Engineer: A methionine on an exposed helix marks this site on a bacterial HMA domain-containing protein. The binder is a nanobody, and numbering runs sequentially along each chain.

Target: MAQVKKVTLNIQGMHCNSCASGIQMVLQSTDGVLNASANYDAKKGEVEFDEERTNIDAILKAIEQLGYKAMPQ

Starting nanobody: DVQLVESGGGLVQAGGSLRLSCAASGFIIYESYTYWGRQAPGKGREWVSGIERNTDDTAYAKSVKGRFTISRDNAKNTLYLQMNNLKPEDTALYYCARIDKGYYARRYWGQGTQVTVSS

Here is the predicted structure of the unmutated complex.
Amino acid sequence: MAQVKKVTLNIQGMHCNSCASGIQMVLQSTDGVLNASANYDAKKGEVEFDEERTNIDAILKAIEQLGYKAMPQ
Amino acid sequence: DVQLVESGGGLVQAGGSLRLSCAASGFIIYESYTYWGRQAPGKGREWVSGIERNTDDTAYAKSVKGRFTISRDNAKNTLYLQMNNLKPEDTALYYCARIDKGYYARRYWGQGTQVTVSS
């Protein structure tokens, strides 16, 4: 059975709503991510992932590739 | 059947340009999330650039932002990556990919096209 975990992320460096779209794209491309969203106004992301296929560190690294900083809440 | 066929790779000197193409079949490229990735020898896969479904929203890895441009031609069902100001560290096998929408989204990707940038 999949070990699904939901995590809220605090995200620094977003300057516009299109930044949130980019975060969602890169997370959707990350293996094991089942659902992802980002909110520019709140400076937060939410990610749902399968702990058997990925982990929080891989998710943070994916966001950092875009030039943002993310930390679990 | 979903297929993605990359082309346009080659050997180019640093500072040069290449345009990669990804011909898609079995799905409508405009209606899918598609992206370019790359894999250098001995390294893991790196996400390069993506373009959102049903929009023109694009995103880039910071290592390529300002140098690479993703685009698509919906009439030809083809994804493109224009690569300018190439550097030796851009040397990699470049592949395009598609992700189905859904809780257990399936990934599809092609065999890739080699880009080699000489110094």

How do they meet?

Analyst: These structures and binding outcomes are all computed, with no measurement to confirm them. Binder Tyr33 and Glu52 rest against that methionine, target Met25. Framework Trp47 covers target Val26 and Leu66, while CDR3 reaches target Leu34 and Glu48 on the strands. This design is our initial reference, the running best on which each candidate is built.

Engineer: Tell me plainly whether p.Tyr103Met in CDR3 helps or harms binding.

Analyst: Neither, really, by prediction, so the reference stays. Tyrosine lies against target Leu34 and Glu48 and hydrogen-bonds to the latter; methionine only grazes Leu34. A new salt bridge from binder Arg107 to target Asp31 may offset the loss.

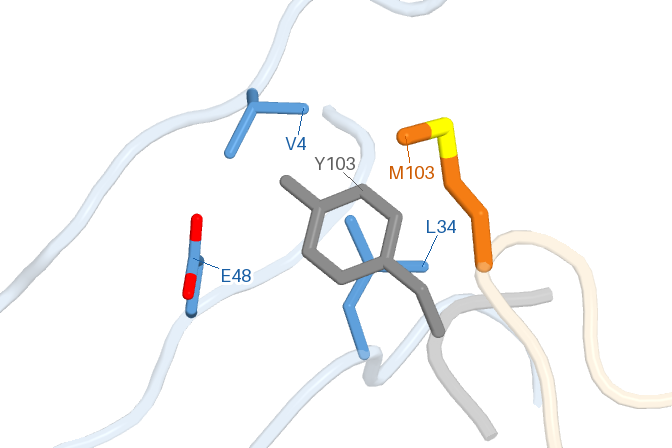
The p.Tyr103Met change, with the old side chain gray, the new one orange, and target Val4, Leu34 and Glu48 blue. In every panel, a dashed line is a polar contact in that particular model; the discussion ignores those that don't recur across predictions.

Engineer: Summarise the consequence of p.Glu52Tyr with p.Asp57Ile in CDR2.

Analyst: Greatly reduced predicted binding. Glu52 rests on target Met25, and Asp57 brushes target Ser21 and Met25. The candidate has no reliable placement, so its contacts cannot show which change is responsible.

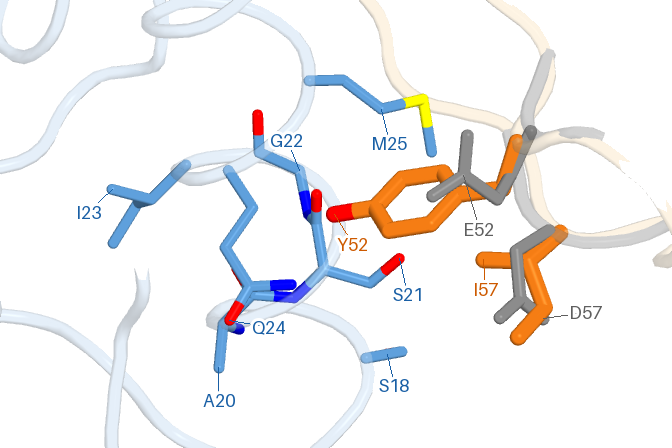
The p.Glu52Tyr and p.Asp57Ile changes, overlaid on the reference pose near target Ser21 and Met25.

Engineer: True or false: combining p.Tyr35Gln, p.Glu52Tyr, p.Arg53Ser and p.Arg107Gln weakens binding.

Analyst: True, it is predicted to bind far less tightly. In the reference, Tyr35 meets target Ser29, Glu52 meets target Met25, and Arg107 hydrogen-bonds to the backbone of target Thr30; binder Arg53 has no steady partner. With all three loops altered and the pose uncertain, the causes are inseparable.

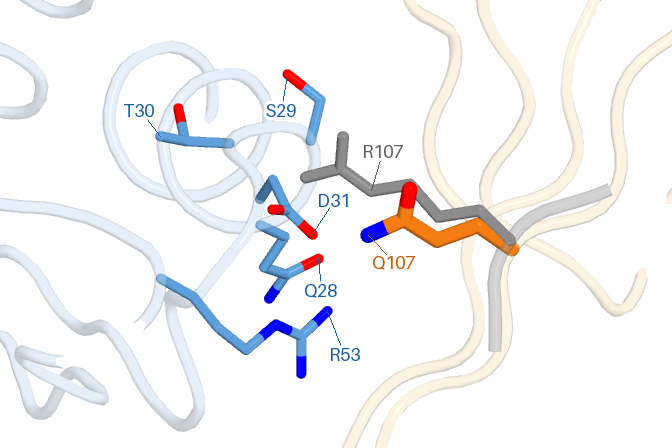
The p.Arg107Gln change, overlaid on the reference pose near target Ser29, Thr30 and Asp31.

Engineer: Would a candidate with p.Glu52Asp, p.Ile99Leu, p.Tyr103Phe and p.Arg107Thr be preferred?

Analyst: No, the reference is predicted to bind better. The changes shorten the acid beside target Met25, reshape the side chain on target Ser29, remove the hydroxyl near target Glu48 and shorten the reach toward target Thr30. Any could matter, and no dependable pose emerges.

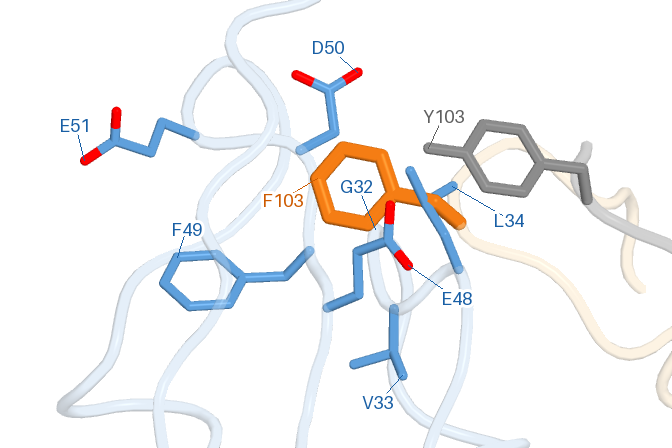
The p.Tyr103Phe change, overlaid on the reference pose near target Leu34 and Glu48.

Engineer: Does p.Arg53Glu with p.Asp57Ile help or harm?

Analyst: It harms predicted binding severely and leaves the placement unresolved. Binder Arg53 has no stable target contact, and Asp57 only skims the helix, so the old contacts do not explain the loss.

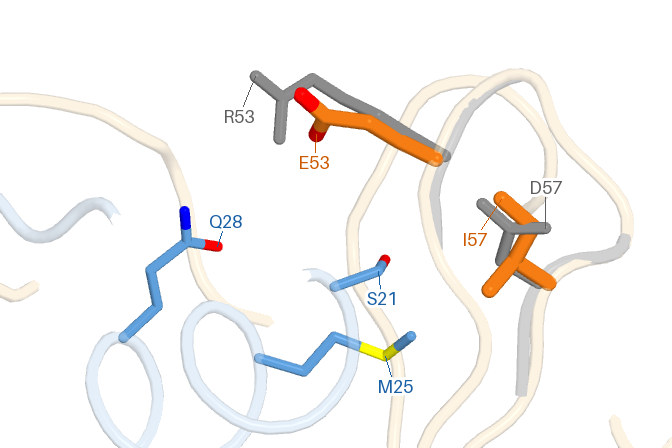
The p.Arg53Glu and p.Asp57Ile changes, overlaid on the reference pose near target Ser21, Met25 and Gln28.

Engineer: What is the consequence of p.Ala59Tyr in CDR2?

Analyst: Reduced predicted binding. Alanine fits against target Gly22, where the absence of a side chain lets the helix come close. A tyrosine ring may be too bulky there, though there is no trustworthy pose to show it.

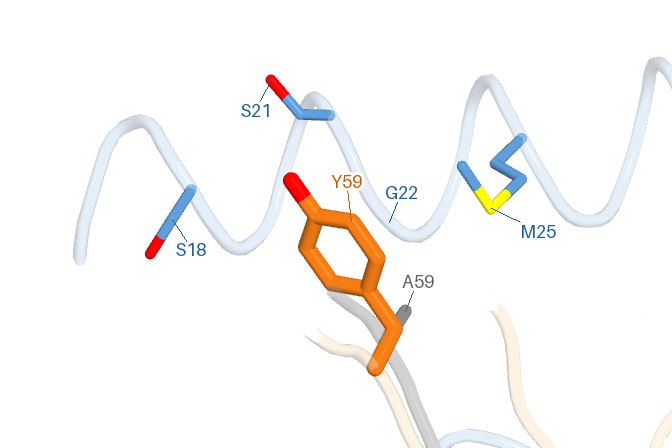
The p.Ala59Tyr change beside target Ser18, Ser21, Gly22 and Met25.

Engineer: True or false: p.Ala105Ile in CDR3 loosens binding.

Analyst: False; it is predicted to bind more tightly and becomes the reference. Alanine makes no lasting contact, whereas isoleucine nestles against target Gln28, Leu34 and Asn35 and forms a backbone-to-backbone hydrogen bond with Leu34. The larger hydrophobic side chain plausibly seats the loop along the strand.

Nearby, binder Tyr103 trades its packing on target Glu48 for a backbone hydrogen bond to target Asn35, and binder Tyr104 now hydrogen-bonds to Glu48. Framework Trp47 also gains packing against target Ser29.

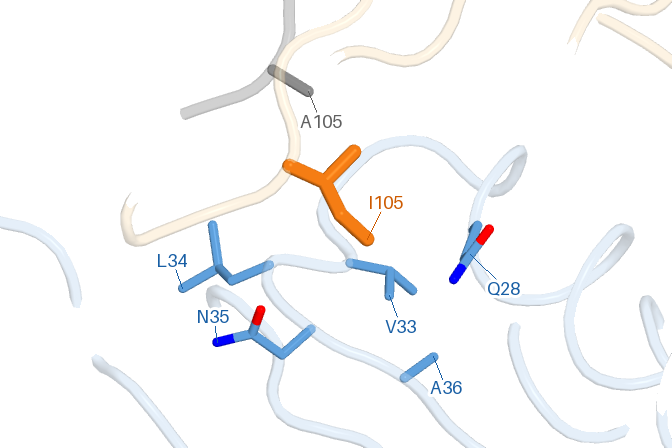
The p.Ala105Ile change beside target Gln28, Leu34 and Asn35.

Engineer: Would p.Tyr104Val with p.Arg107Asn be preferred over that reference?

Analyst: No, the reference is expected to bind far better. Its Tyr104 spans target Leu34 and Glu48, and Arg107 hydrogen-bonds to the backbone of target Gln28, Thr30 and Val33. Shorter replacements probably cannot reach as far, but the candidate's pose is uncertain.

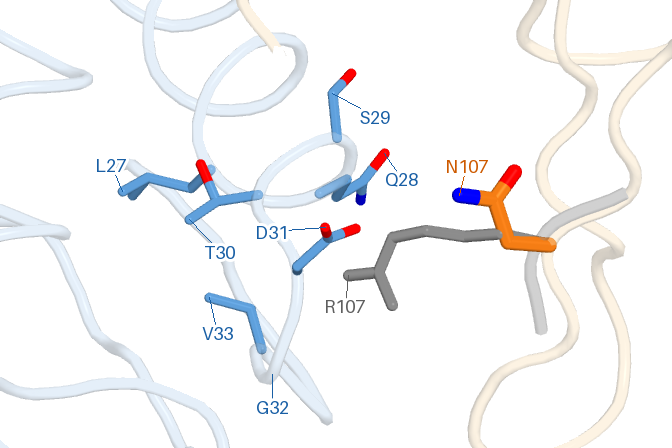
The p.Arg107Asn change, overlaid on the reference pose near target Gln28, Thr30 and Val33.

Engineer: Does p.Ile51Trp in CDR2 help or harm?

Analyst: It greatly harms modelled binding. Either side chain merely grazes target Met25, but binder Tyr33 loses its packing there, and binder Tyr103 and Tyr104 lose their hydrogen bonds to target Asn35 and Glu48. The bulky ring may disturb how the loops sit.

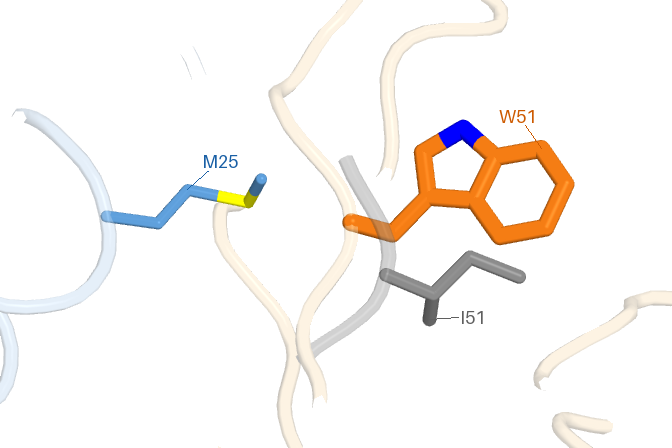
The p.Ile51Trp change beside target Met25.

Engineer: Summarise the effect of p.Tyr35His in CDR1 with p.Ile105Leu.

Analyst: Enhanced predicted binding, and both carry forward. Histidine keeps tyrosine's packing against target Ser29 and adds a hydrogen bond, a natural pairing for a small polar partner. Leucine retains isoleucine's contacts and also reaches target Val33. Either or both could supply the gain.

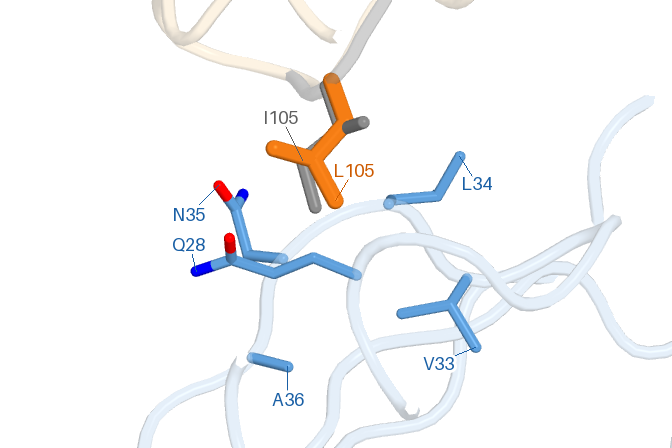
The p.Ile105Leu change beside target Gln28, Val33, Leu34 and Asn35.

Engineer: True or false: p.Lys101Thr in CDR3 weakens binding.

Analyst: True, in the prediction. Lysine brushes target Gln28, while the shorter threonine has no steady contact. So faint a contact hardly explains the drop.

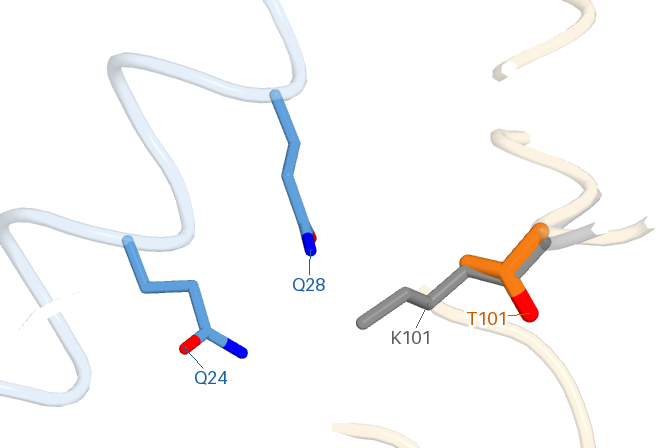
The p.Lys101Thr change beside target Gln24 and Gln28.

Engineer: Would p.Tyr33Val with p.Tyr104His be preferred?

Analyst: No, the reference has better computed binding. Valine still touches target Met25 but loses tyrosine's hydrogen bonds to that residue's backbone and to target Ser29. Histidine stays on target Leu34 but loses the bond to target Glu48. Lost polar contacts may be the cost, though neither change is isolated.

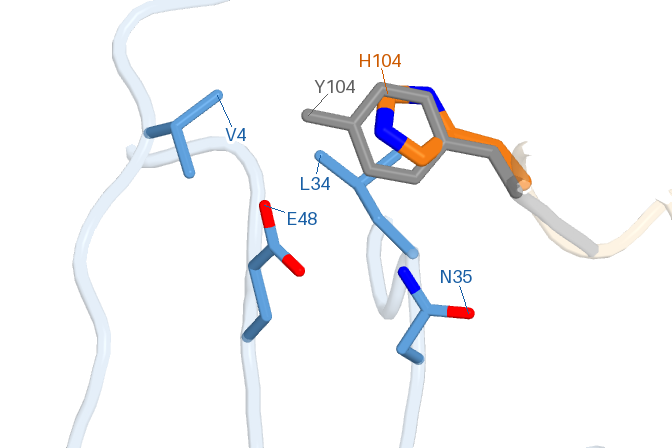
The p.Tyr104His change beside target Leu34 and Glu48.

Engineer: Do p.Tyr33Ala, p.Lys101Thr, p.Tyr104Glu and p.Leu105Ile together help or harm?

Analyst: They harm predicted binding badly. The rings facing target Met25 and Leu34 disappear, and an acid replaces the partner of target Glu48, which could cause repulsion. Thr101 is already unfavorable alone. Without a credible pose, the contributions remain unclear.

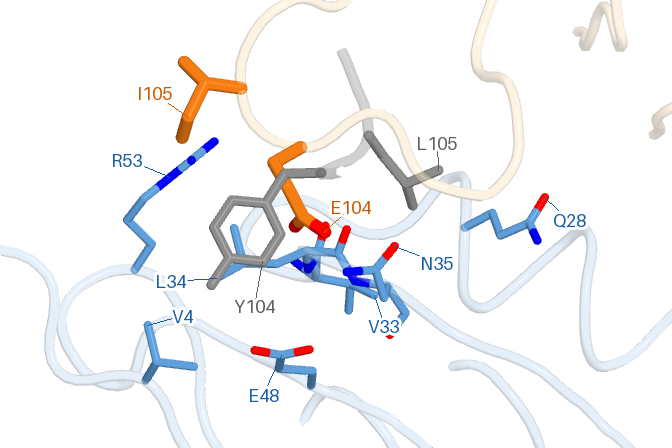
The p.Leu105Ile and p.Tyr104Glu changes, overlaid on the reference pose near target Gln28, Leu34 and Glu48.

Engineer: What follows from p.Tyr33Thr, p.Asp57Ile, p.Lys101Gln and p.Leu105Ile?

Analyst: Enhanced predicted binding, making this the reference. Thr33 keeps the packing on target Met25 without tyrosine's hydrogen bonds. Ile57 adds a light touch on target Ser18, as Gln101 does on target Asn35, while Ile105 gives up target Val33.

Elsewhere, binder Trp47 gains a backbone hydrogen bond to target Gln65, and binder Glu52 bonds to target Ser21. The binder may sit better on the helices, but no single change earns the credit. Ile57 also appears in earlier losing candidates, so a poor combination need not condemn each member.

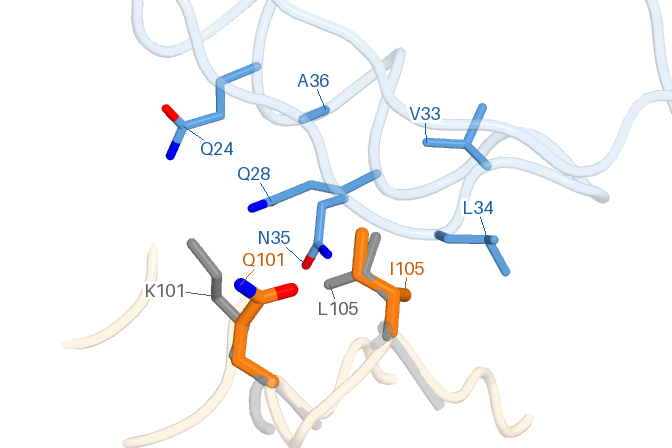
The p.Leu105Ile and p.Lys101Gln changes beside target Gln28, Leu34 and Asn35.

Engineer: True or false: p.Thr58Met with p.Ile99Asn binds less tightly.

Analyst: True, far less tightly as modelled. Binder position 58 skims target Met25 either way. Asn99 replaces isoleucine's packing on target Gln28 with a hydrogen bond to its backbone. Binder Arg107 gains contact with target Ser29, but Trp47 loses its bond to target Gln65. The new polar contact may not repay the lost packing, though Met58 could contribute too.

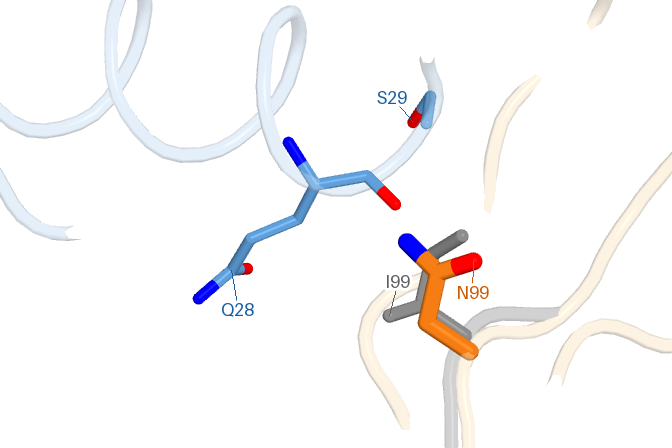
The p.Ile99Asn change beside target Gln28 and Ser29.

Engineer: Would p.Ile57Leu with p.Tyr104Glu be preferred?

Analyst: No, the reference is predicted to bind much better. Glu104 loses tyrosine's hold on target Leu34 and Glu48, plausibly because it lacks the ring and brings like charges together. Leu57 no longer brushes target Ser18, and binder Glu52 loses its packing against target Met25.

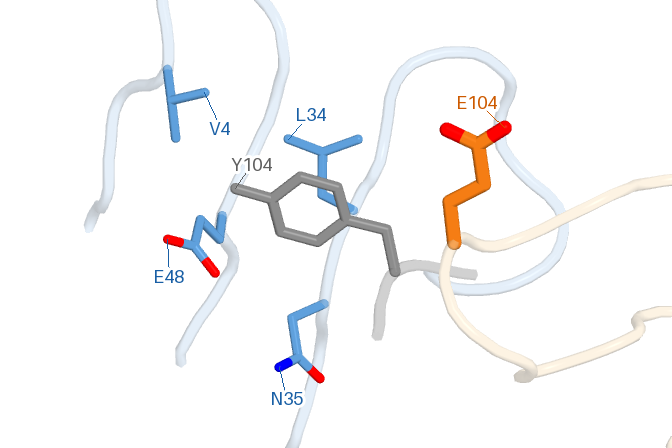
The p.Tyr104Glu change beside target Leu34 and Glu48.

Engineer: Tell me whether p.Gly50Ala, p.Ile51Pro, p.Ile105Leu and p.Arg107Gln help or harm.

Analyst: Together they sharply harm predicted binding, with no reliable pose. Gly50 and Ile51 only graze target Met25, but proline could distort the binder's backbone, and glutamine may miss arginine's bonds at the end of the target helix. Leu105 is a less likely cause, since an earlier reference accommodates it.

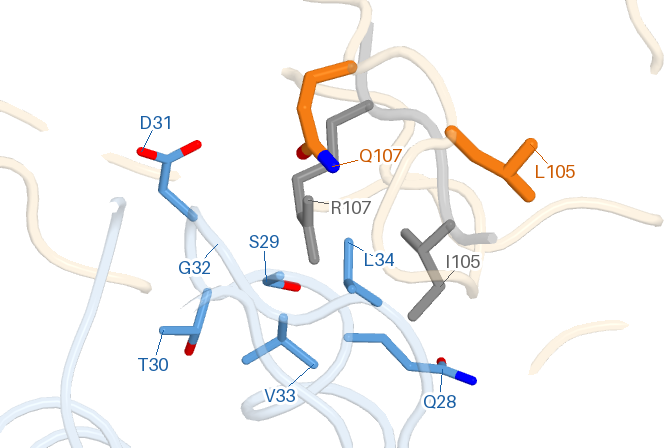
The p.Arg107Gln and p.Ile105Leu changes, overlaid on the reference pose near target Gln28, Thr30, Val33 and Leu34.

Engineer: Summarise the effect of p.Tyr104Phe with p.Ile105Phe.

Analyst: Greatly reduced computed binding. Phe104 stays on target Leu34 but lacks the hydroxyl for target Glu48. Phe105 keeps isoleucine's contacts and spreads onto target Val33 and Ala36. Meanwhile, binder His35 leaves target Ser29 for Met25 and Gln28, and binder Trp47 loses its bond to Ser29. Wider local contact may come at the expense of the overall fit.

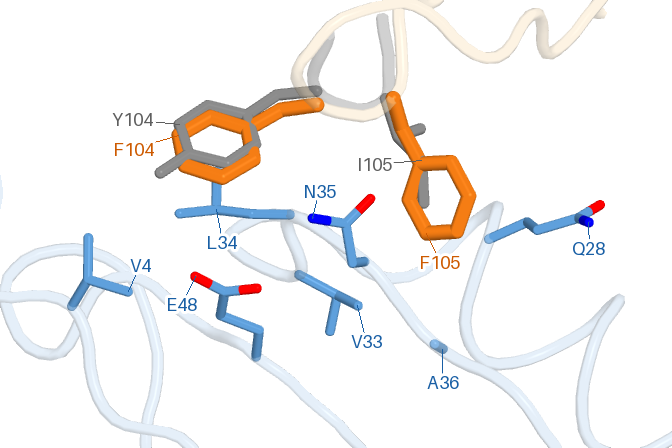
The p.Ile105Phe and p.Tyr104Phe changes beside target Val33, Leu34, Ala36 and Glu48.

Engineer: True or false: p.Ile57Tyr with p.Arg107Gln weakens binding.

Analyst: True, by a large predicted margin. A bulky ring replaces a light contact with the target helix, and the arginine that holds the backbone of target Gln28, Thr30 and Val33 is gone. The candidate cannot be placed reliably, and either change could be responsible.

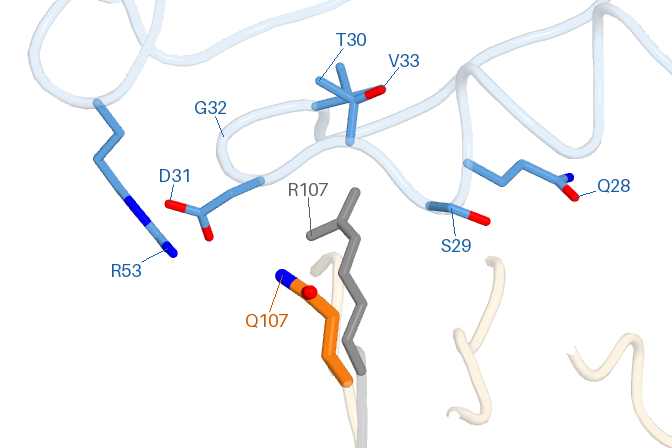
The p.Arg107Gln change, overlaid on the reference pose near target Gln28, Thr30 and Val33.

Engineer: Which design is best overall?

Analyst: The one carrying p.Tyr33Thr, p.Tyr35His, p.Asp57Ile, p.Lys101Gln and p.Ala105Ile. It is predicted to bind far better than the start, with moderate confidence in its interface.

Final nanobody: DVQLVESGGGLVQAGGSLRLSCAASGFIIYESTTHWGRQAPGKGREWVSGIERNTDITAYAKSVKGRFTISRDNAKNTLYLQMNNLKPEDTALYYCARIDQGYYIRRYWGQGTQVTVSS

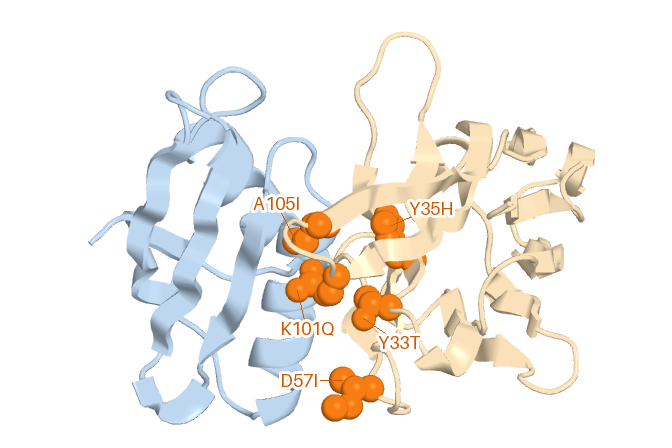
The final complex, with the target pale blue, the binder pale orange and side chains that differ from the start as orange spheres.

Engineer: What does this target want from a binder?

Analyst: The predictions favor isoleucine or leucine at binder position 105, lying against target Gln28, Leu34 and Asn35 with its backbone paired to Leu34. They also favor Tyr104, whose ring covers target Leu34 while its hydroxyl reaches Glu48, and Arg107, a long hydrogen-bond donor to the target backbone. Every candidate replacing either fares worse, although neither is changed alone.

Along the helices, the favored design sets Thr33 and Glu52 against target Met25, polar His35 against target Ser29, and hydrophobic Ile99 against target Gln28. Framework Trp47 covers target Val26 and Leu66, and binder Lys62 pairs backbones with target Gln65, though neither binder residue is varied.

The predictions argue against bulky rings at binder positions 51 and 59 and threonine at 101. With less certainty, since the evidence comes from combinations, they also discourage an acid at 104, asparagine at 99 and phenylalanine at 105.